The starting design is a 65-residue minibinder aimed at a bacterial transglutaminase-like domain-containing protein.

Target: MISKLNSKLPNVSNSLEYERVEKISLDLQEILEEIYYKSPAGGCYLIGHCLSEILNEYGLVSRKVTGKLALHIKNTNDKYAKYGIINLKGHYIGNYHTWCEVVINNETYIIDPSLKYNKLALKQYFDIKVNNKIPNLVFSKKANTYIYKYIEDISLECQSMSFLKRISTCRINEIVTKTLEKQNNEIRKAS

Starting design: MSEKERKKEEKVLEFFLERLLDFFEDVPPEAIKLLSELIKKGFSAAEIAKILFSKFGGFFEFVPV

Folding the sequences together gives this model.
Amino acid sequence: MISKLNSKLPNVSNSLEYERVEKISLDLQEILEEIYYKSPAGGCYLIGHCLSEILNEYGLVSRKVTGKLALHIKNTNDKYAKYGIINLKGHYIGNYHTWCEVVINNETYIIDPSLKYNKLALKQYFDIKVNNKIPNLVFSKKANTYIYKYIEDISLECQSMSFLKRISTCRINEIVTKTLEKQNNEIRKAS
Amino acid sequence: MSEKERKKEEKVLEFFLERLLDFFEDVPPEAIKLLSELIKKGFSAAEIAKILFSKFGGFFEFVPV
Repeated sequence: MISKLNSKLPNVSNSLEYERVEKISLDLQEILEEIYYKSPAGGCYLIGHCLSEILNEYGLVSRKVTGKLALHIKNTNDKYAKYGIINLKGHYIGNYHTWCEVVINNETYIIDPSLKYNKLALKQYFDIKVNNKIPNLVFSKKANTYIYKYIEDISLECQSMSFLKRISTCRINEIVTKTLEKQNNEIRKAS
Repeated sequence: MSEKERKKEEKVLEFFLERLLDFFEDVPPEAIKLLSELIKKGFSAAEIAKILFSKFGGFFEFVPV
């Protein structure tokens, strides 16, 4: 009885790390919304790069991941909005998607702060409404669900990497620095 | 291509141009030079957007459909 209960309860360290990573990602979203005139939609490579750098600054093992993404289209039987070539019904609307992985207590999680903006952009520019249950922030051990499917494909990174070298390091530094500052202020208020 | 499909493509190309300007607050000189050249040559806004997408669109995960 006791051993089964212990195996189902998160330890305090895991719970704190989950909450920390979630809060960092929410703060990043707020900073992106302050910096960009309309929205950061379409810039998942930059966003994933910034998030992985921020998480690494806090001592977490994290990396950006590029690949394919399928988002279930609301009120359809198995139709998807697709980033990359995927053998699923639906619409090809993007070349790639970039998200992050983070390791918490030897377990790998996907984390994706871009979906908040991608859901809005798909509605506004593509007339596609994705499933309501798709969260604005994906933070999960499961990469493949009915409502979203993340498929790593490193061959797709070459398309975005050469362009990242042209983006100003000042913009990356601004996003990372402001997110770290926001986190530090919130820690001080809570202490 | 139908009028509906053409309008849809134009909408996504506008989206790309908005993001290009927003993401590159200090637009690279090569992009500014190319934009200027294409305007002087009389290219339409849609043609300019397609050309800029082909050269500078790698940061942008969406495609014009």

All structures are computed, and every change in binding is judged from those models without laboratory measurement.

The binder's first helix lies along target residues Y36 to G43, with binder F15 against target A41, A121 and Y125. The binder's tail loop crosses the target's G42 and I93 to H97. There, binder E61 hydrogen-bonds to target H97 and N118, and binder F62 nestles among target Y83, I93, L122 and F126. This is the first working design.

## Variant 1

What does E25->D/F56->V/F60->M/E61->S do?

Prediction: It is predicted to be very harmful, leaving no reliable pose. Serine probably cannot replace E61's hydrogen bonds to target H97 and N118, but the other changes may contribute.

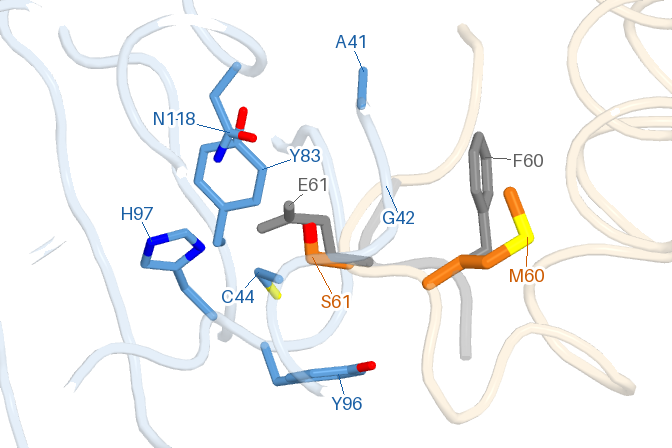
E61->S and F60->M near target G42, H97 and N118, with old side chains gray, new ones orange and target residues blue. Each close-up shows one of several predicted models, with close polar atoms joined by dashes; a bond that most other predictions lack is treated as absent in the text.

## Variant 2

How does F15->N fare in the first helix?

Prediction: The predicted effect is strongly negative, with no dependable placement. A small polar amide likely cannot replace the ring covering target A41, A121 and Y125.

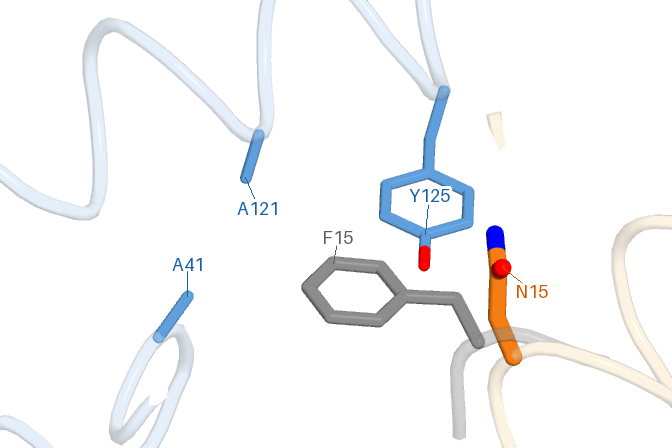
F15->N laid onto the earlier pose, beside target A41, A121 and Y125.

## Variant 3

What follows from F15->L/D22->S/E25->N/F59->R?

Prediction: The set is predicted to be very harmful, and the pose becomes uncertain. It alters F15, D22's contacts with target Y36 and Y37, E25's salt bridge to target R171 and F59's packing against target F163. No single cause is separable.

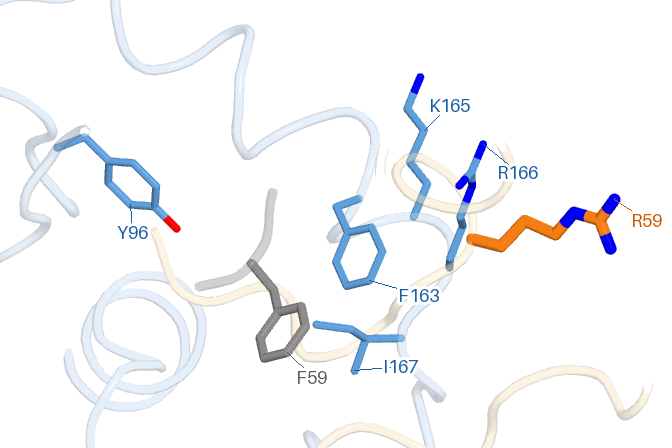
F59->R laid onto the earlier pose, near target Y96, F163 and R166.

## Variant 4

What about R19->E/E25->D/F60->N/V63->Y?

Prediction: A large negative effect is predicted, without a trustworthy pose. Glutamate cannot donate R19's hydrogen bond to the target S39 backbone, and tyrosine may crowd V63's place against target Y92 to N95. Neither is tested alone.

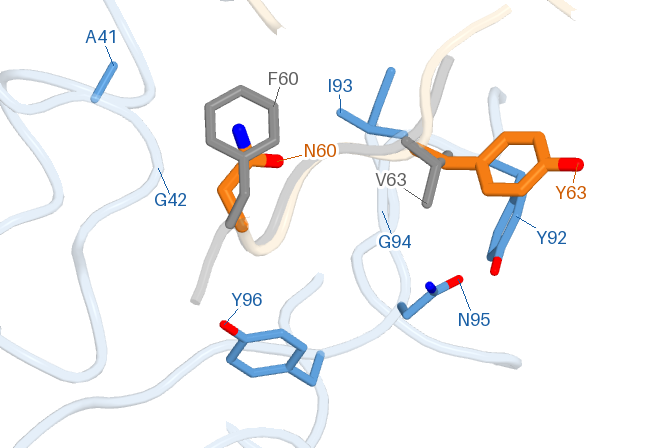
V63->Y and F60->N near target G42 and Y92 to Y96.

## Variant 5

How does F15->Y/F56->Y/F59->L/F60->M compare?

Prediction: These changes are predicted to be very harmful, giving no credible pose. Though chemically mild, they alter packing against target A121, F163 and G42 at once, so shape may matter.

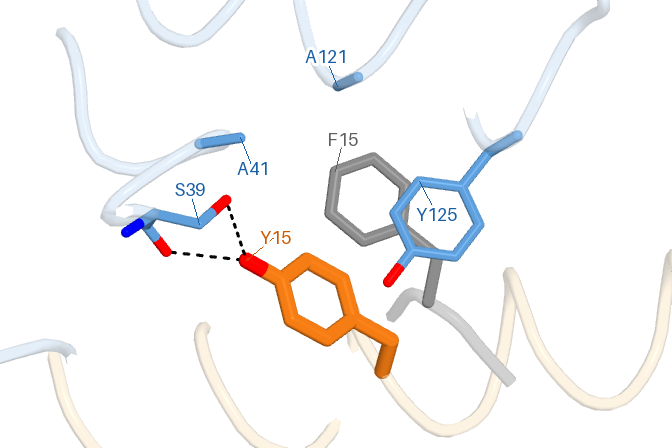
F15->Y beside target A41, A121 and Y125.

## Variant 6

What does K11->N do in the first helix?

Prediction: It is predicted to be harmless but no improvement, so K11 stays. The hydrogen bond to the target Q124 backbone disappears and asparagine only grazes target Y125, suggesting that bond is dispensable.

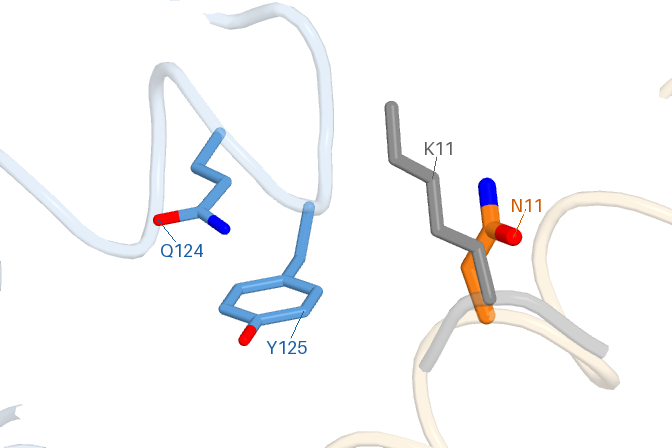
K11->N near target Q124 and Y125.

## Variant 7

What comes of R19->M/D22->N/E61->D/V65->Q?

Prediction: The predicted effect is positive, and this becomes the working design. M19 trades a hydrogen bond for packing against target A41. N22 keeps the bond to the target Y37 backbone and adds one to target S39, plausibly because an amide can donate where a carboxylate cannot.

The shorter D61 retains target H97 and N118 but gives up backbone bonds to target G42 and N95. Q65 gains a bond to the target Y92 backbone. Credit belongs to the set.

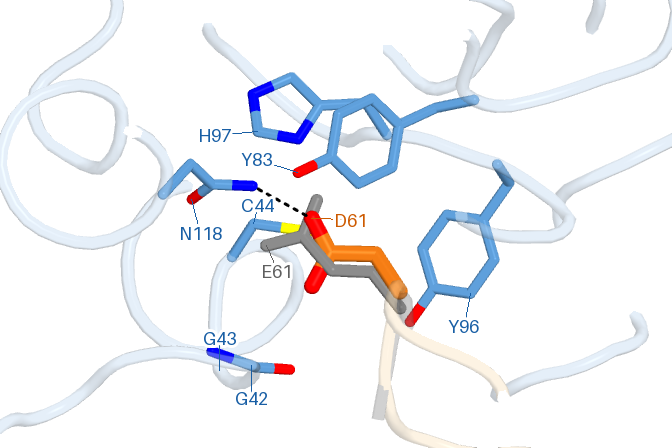
E61->D among target C44, Y83, Y96, H97 and N118.

## Variant 8

How does M19->P fare?

Prediction: Proline is predicted to be very harmful. Position 19 loses target A41, and binder N22 stops packing against target Y37. Lacking a backbone NH, proline probably also distorts the helix.

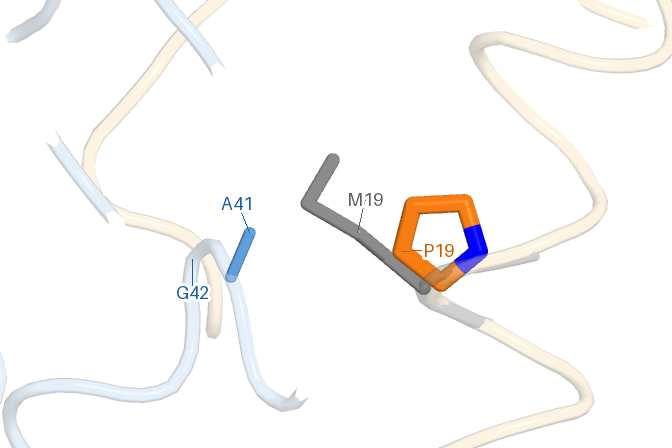
M19->P near target A41 and G42.

## Variant 9

What happens with F15->W?

Prediction: The predicted effect is negative. Tryptophan keeps target A121, Y125 and F126 but loses target A41, while binder F62 loses target L122. The larger ring seems a poorer fit.

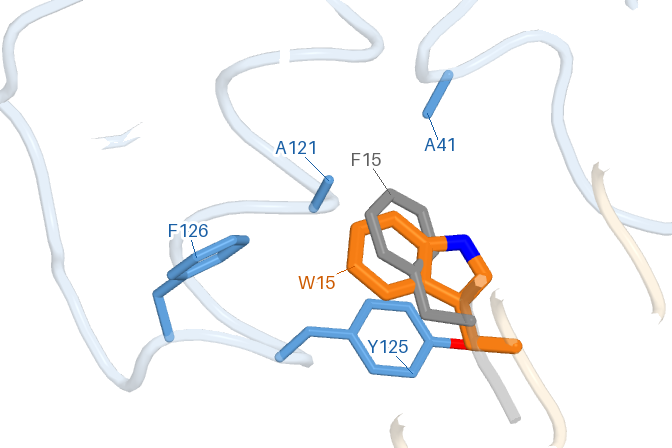
F15->W beside target A41, A121, Y125 and F126.

## Variant 10

What does F24->L do just past the first helix?

Prediction: The predicted effect is neutral, and F24 stays. Leucine loses contact with target F163 and I167, perhaps offset by gains elsewhere, including a salt bridge from binder D26 to target R171.

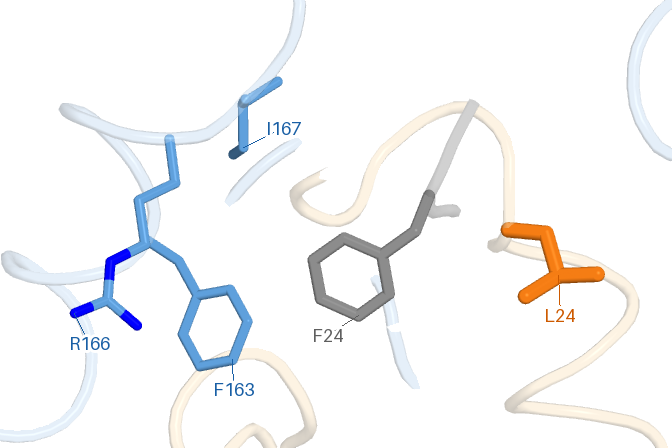
F24->L near target F163, R166 and I167.

## Variant 11

What does F60->L do in the tail?

Prediction: It is predicted to be helpful and joins the working design. Both side chains rest on target G42, but binder F23 now also reaches target G42 and F163, while binder F24 loses the latter. The smaller leucine may let its neighbours settle better.

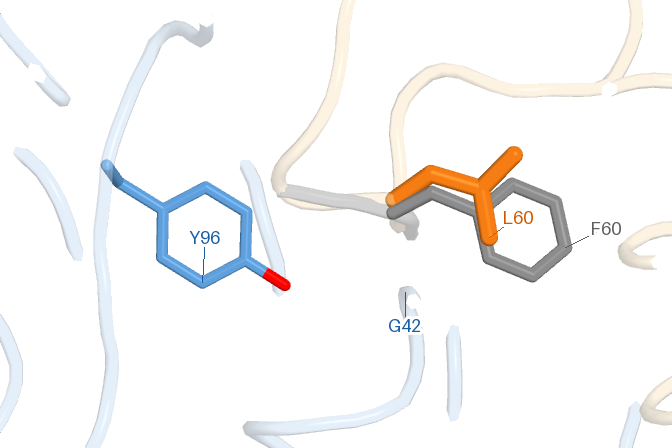
F60->L near target G42 and Y96.

## Variant 12

What follows from K8->W/V12->I/E25->Y/F59->V?

Prediction: The predicted effect is strongly negative. Yet W8 and I12 gain packing against target F126, Y25 still touches target S168, and V59 keeps target Y96 and F163. The contacts do not explain the result.

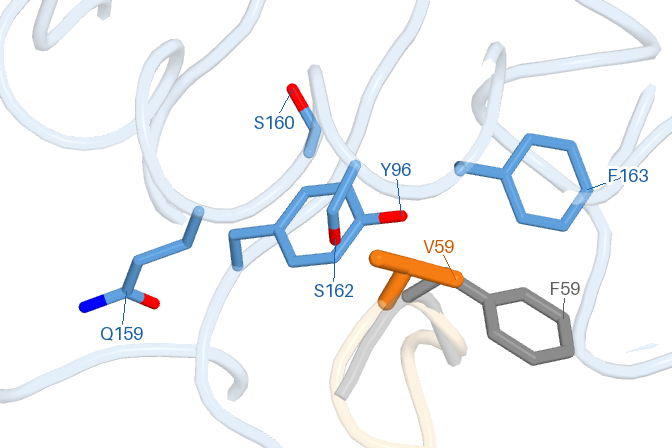
F59->V near target Y96, S162 and F163.

## Variant 13

How does D61->V compare?

Prediction: Valine is predicted to be very harmful. It cannot make the side-chain hydrogen bonds to target H97 and N118, and loses steady contact altogether. The pose shifts, with binder L60 and F62 leaving target G42, suggesting the acid anchors the tail.

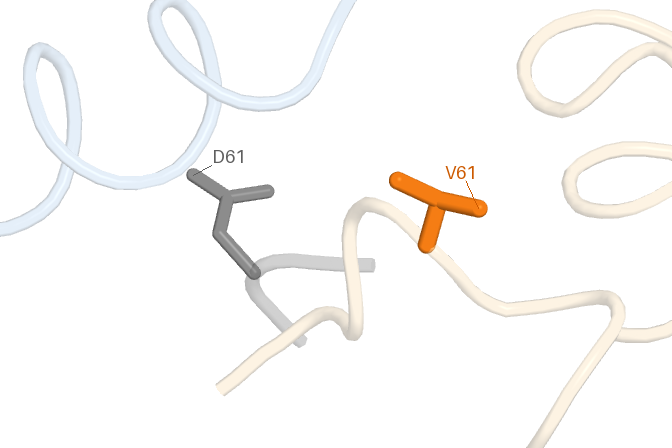
D61->V with the old binder laid onto the new pose and no target residue close enough to draw.

## Variant 14

What about N22->Y?

Prediction: A large negative effect is predicted. Tyrosine still lies against target Y36 and gains a backbone bond to target R171, but the bonds to target Y37 and S39 vanish. Binder E18 also loses its bond to target Y125, so the bulky ring may unsettle the helix.

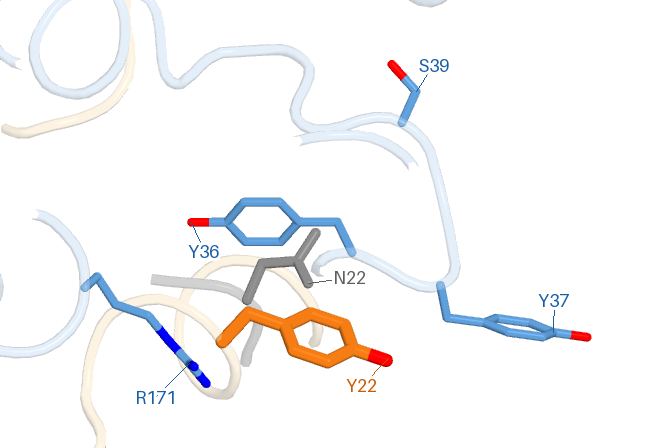
N22->Y near target Y36, Y37, S39 and R171.

## Variant 15

What does G58->K do at the start of the tail?

Prediction: Lysine is predicted to be helpful and enters the working design. Like glycine, it only brushes target Y96 and Q159, so its own contacts offer no explanation. Binder D61 regains a backbone bond with target G42, perhaps because the loop is less flexible.

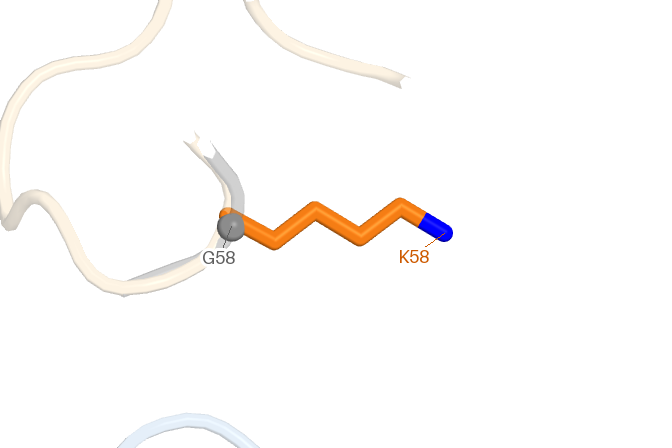
G58->K, with no target residue close enough to draw.

## Variant 16

How does V63->S fare?

Prediction: The change is predicted to be harmful. The backbone bond with target I93 survives, but packing against target G94 and N95 disappears. Valine's branched, nonpolar side chain probably covers this stretch better.

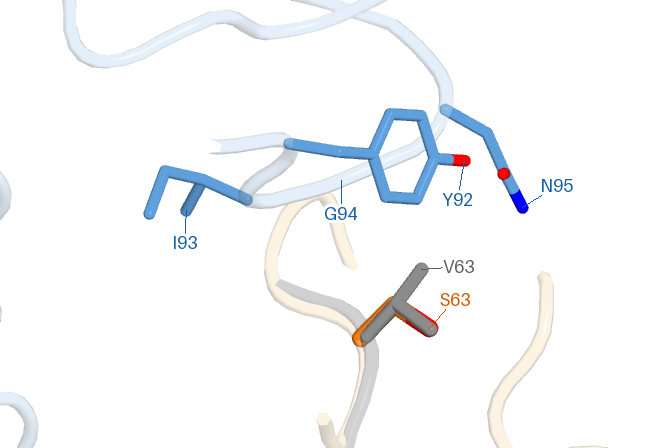
V63->S beside target I93, G94 and N95.

## Variant 17

What comes of K8->R/F15->L/F53->W/K58->A?

Prediction: The predicted effect is strongly negative. L15 keeps target Y125 and F126 but loses target A41 and A121, and binder F62 loses target L122. Position 15 is a plausible cause, since the others scarcely touch the target, although removing K58 may also matter.

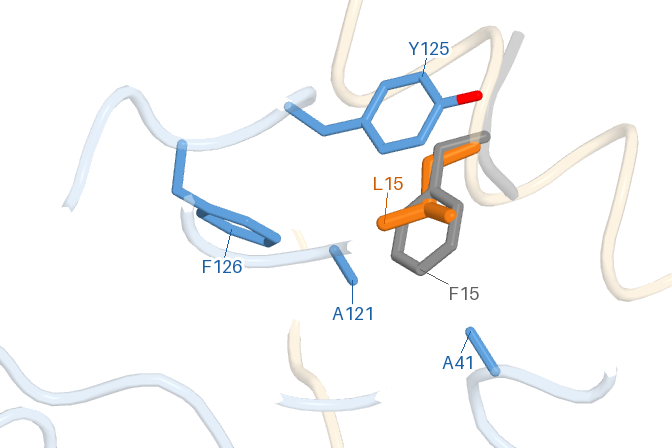
F15->L beside target A41, A121, Y125 and F126.

## Variant 18

What happens with F15->Y/E18->K/F59->I/D61->E?

Prediction: The combination is predicted to be very harmful. K18 loses the salt bridge to target K38, bringing a like charge instead, and the bond to target Y125. I59 loses its backbone bond to target Y96. Y15 gains bonds to the target A41 and G42 backbone but loses target F126, while E61 keeps target H97 and N118. The charge reversal is a suspect, but is not isolated.

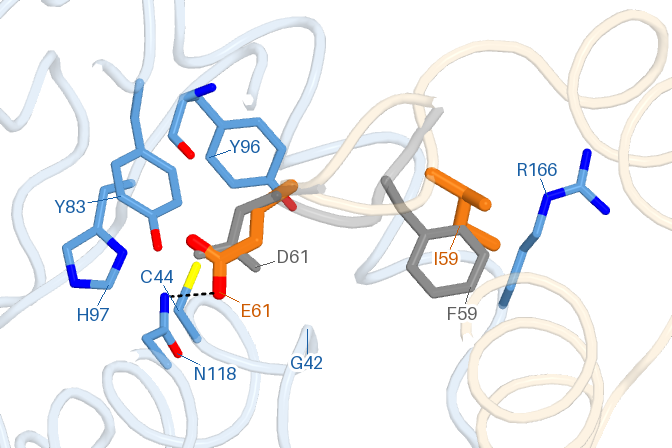
D61->E and F59->I near target Y96, H97, N118 and R166.

## What the target wants

The best design is variant 15, carrying R19->M/D22->N/G58->K/F60->L/E61->D/V65->Q. Its modelled interface is confident, and its predicted binding is far better than the start's.

Final design: MSEKERKKEEKVLEFFLEMLLNFFEDVPPEAIKLLSELIKKGFSAAEIAKILFSKFGKFLDFVPQ

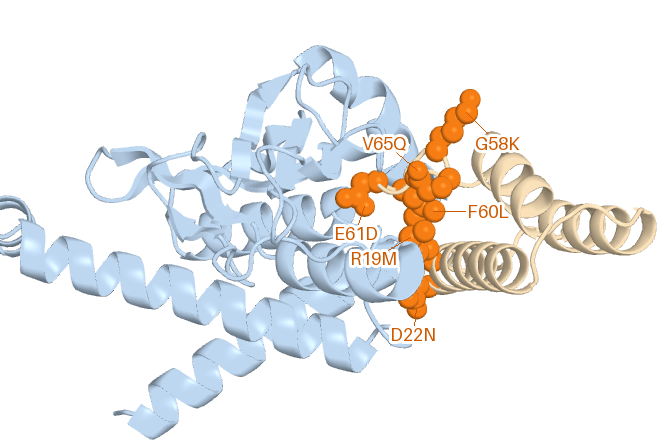
The final complex, with the target pale blue, the binder pale orange and side chains that differ from the start as orange spheres.

Along the binder's first helix, the predictions favor phenylalanine at 15 against target A41, A121, Y125 and F126, over either asparagine or tryptophan. They favor asparagine over tyrosine at 22, bonding to the target Y37 and S39 backbone. Methionine at 19 and glutamate at 18, opposite target K38, fit the best model, though their individual benefits are less certain. Binder positions 11 and 24 tolerate the changes tried.

In the binder's tail, the predictions favor an acid at 61 for target H97 and N118, leucine at 60 over target G42, valine at 63 against target G94 and N95, and lysine over glycine at 58. Binder F23 and F62 pack broadly but are never varied, and F59 changes only in combinations, all predicted to be harmful.

The predictions argue against proline at binder position 19, a bulky ring at 22, valine at 61 and serine at 63, and against assuming that extra contacts make a better design.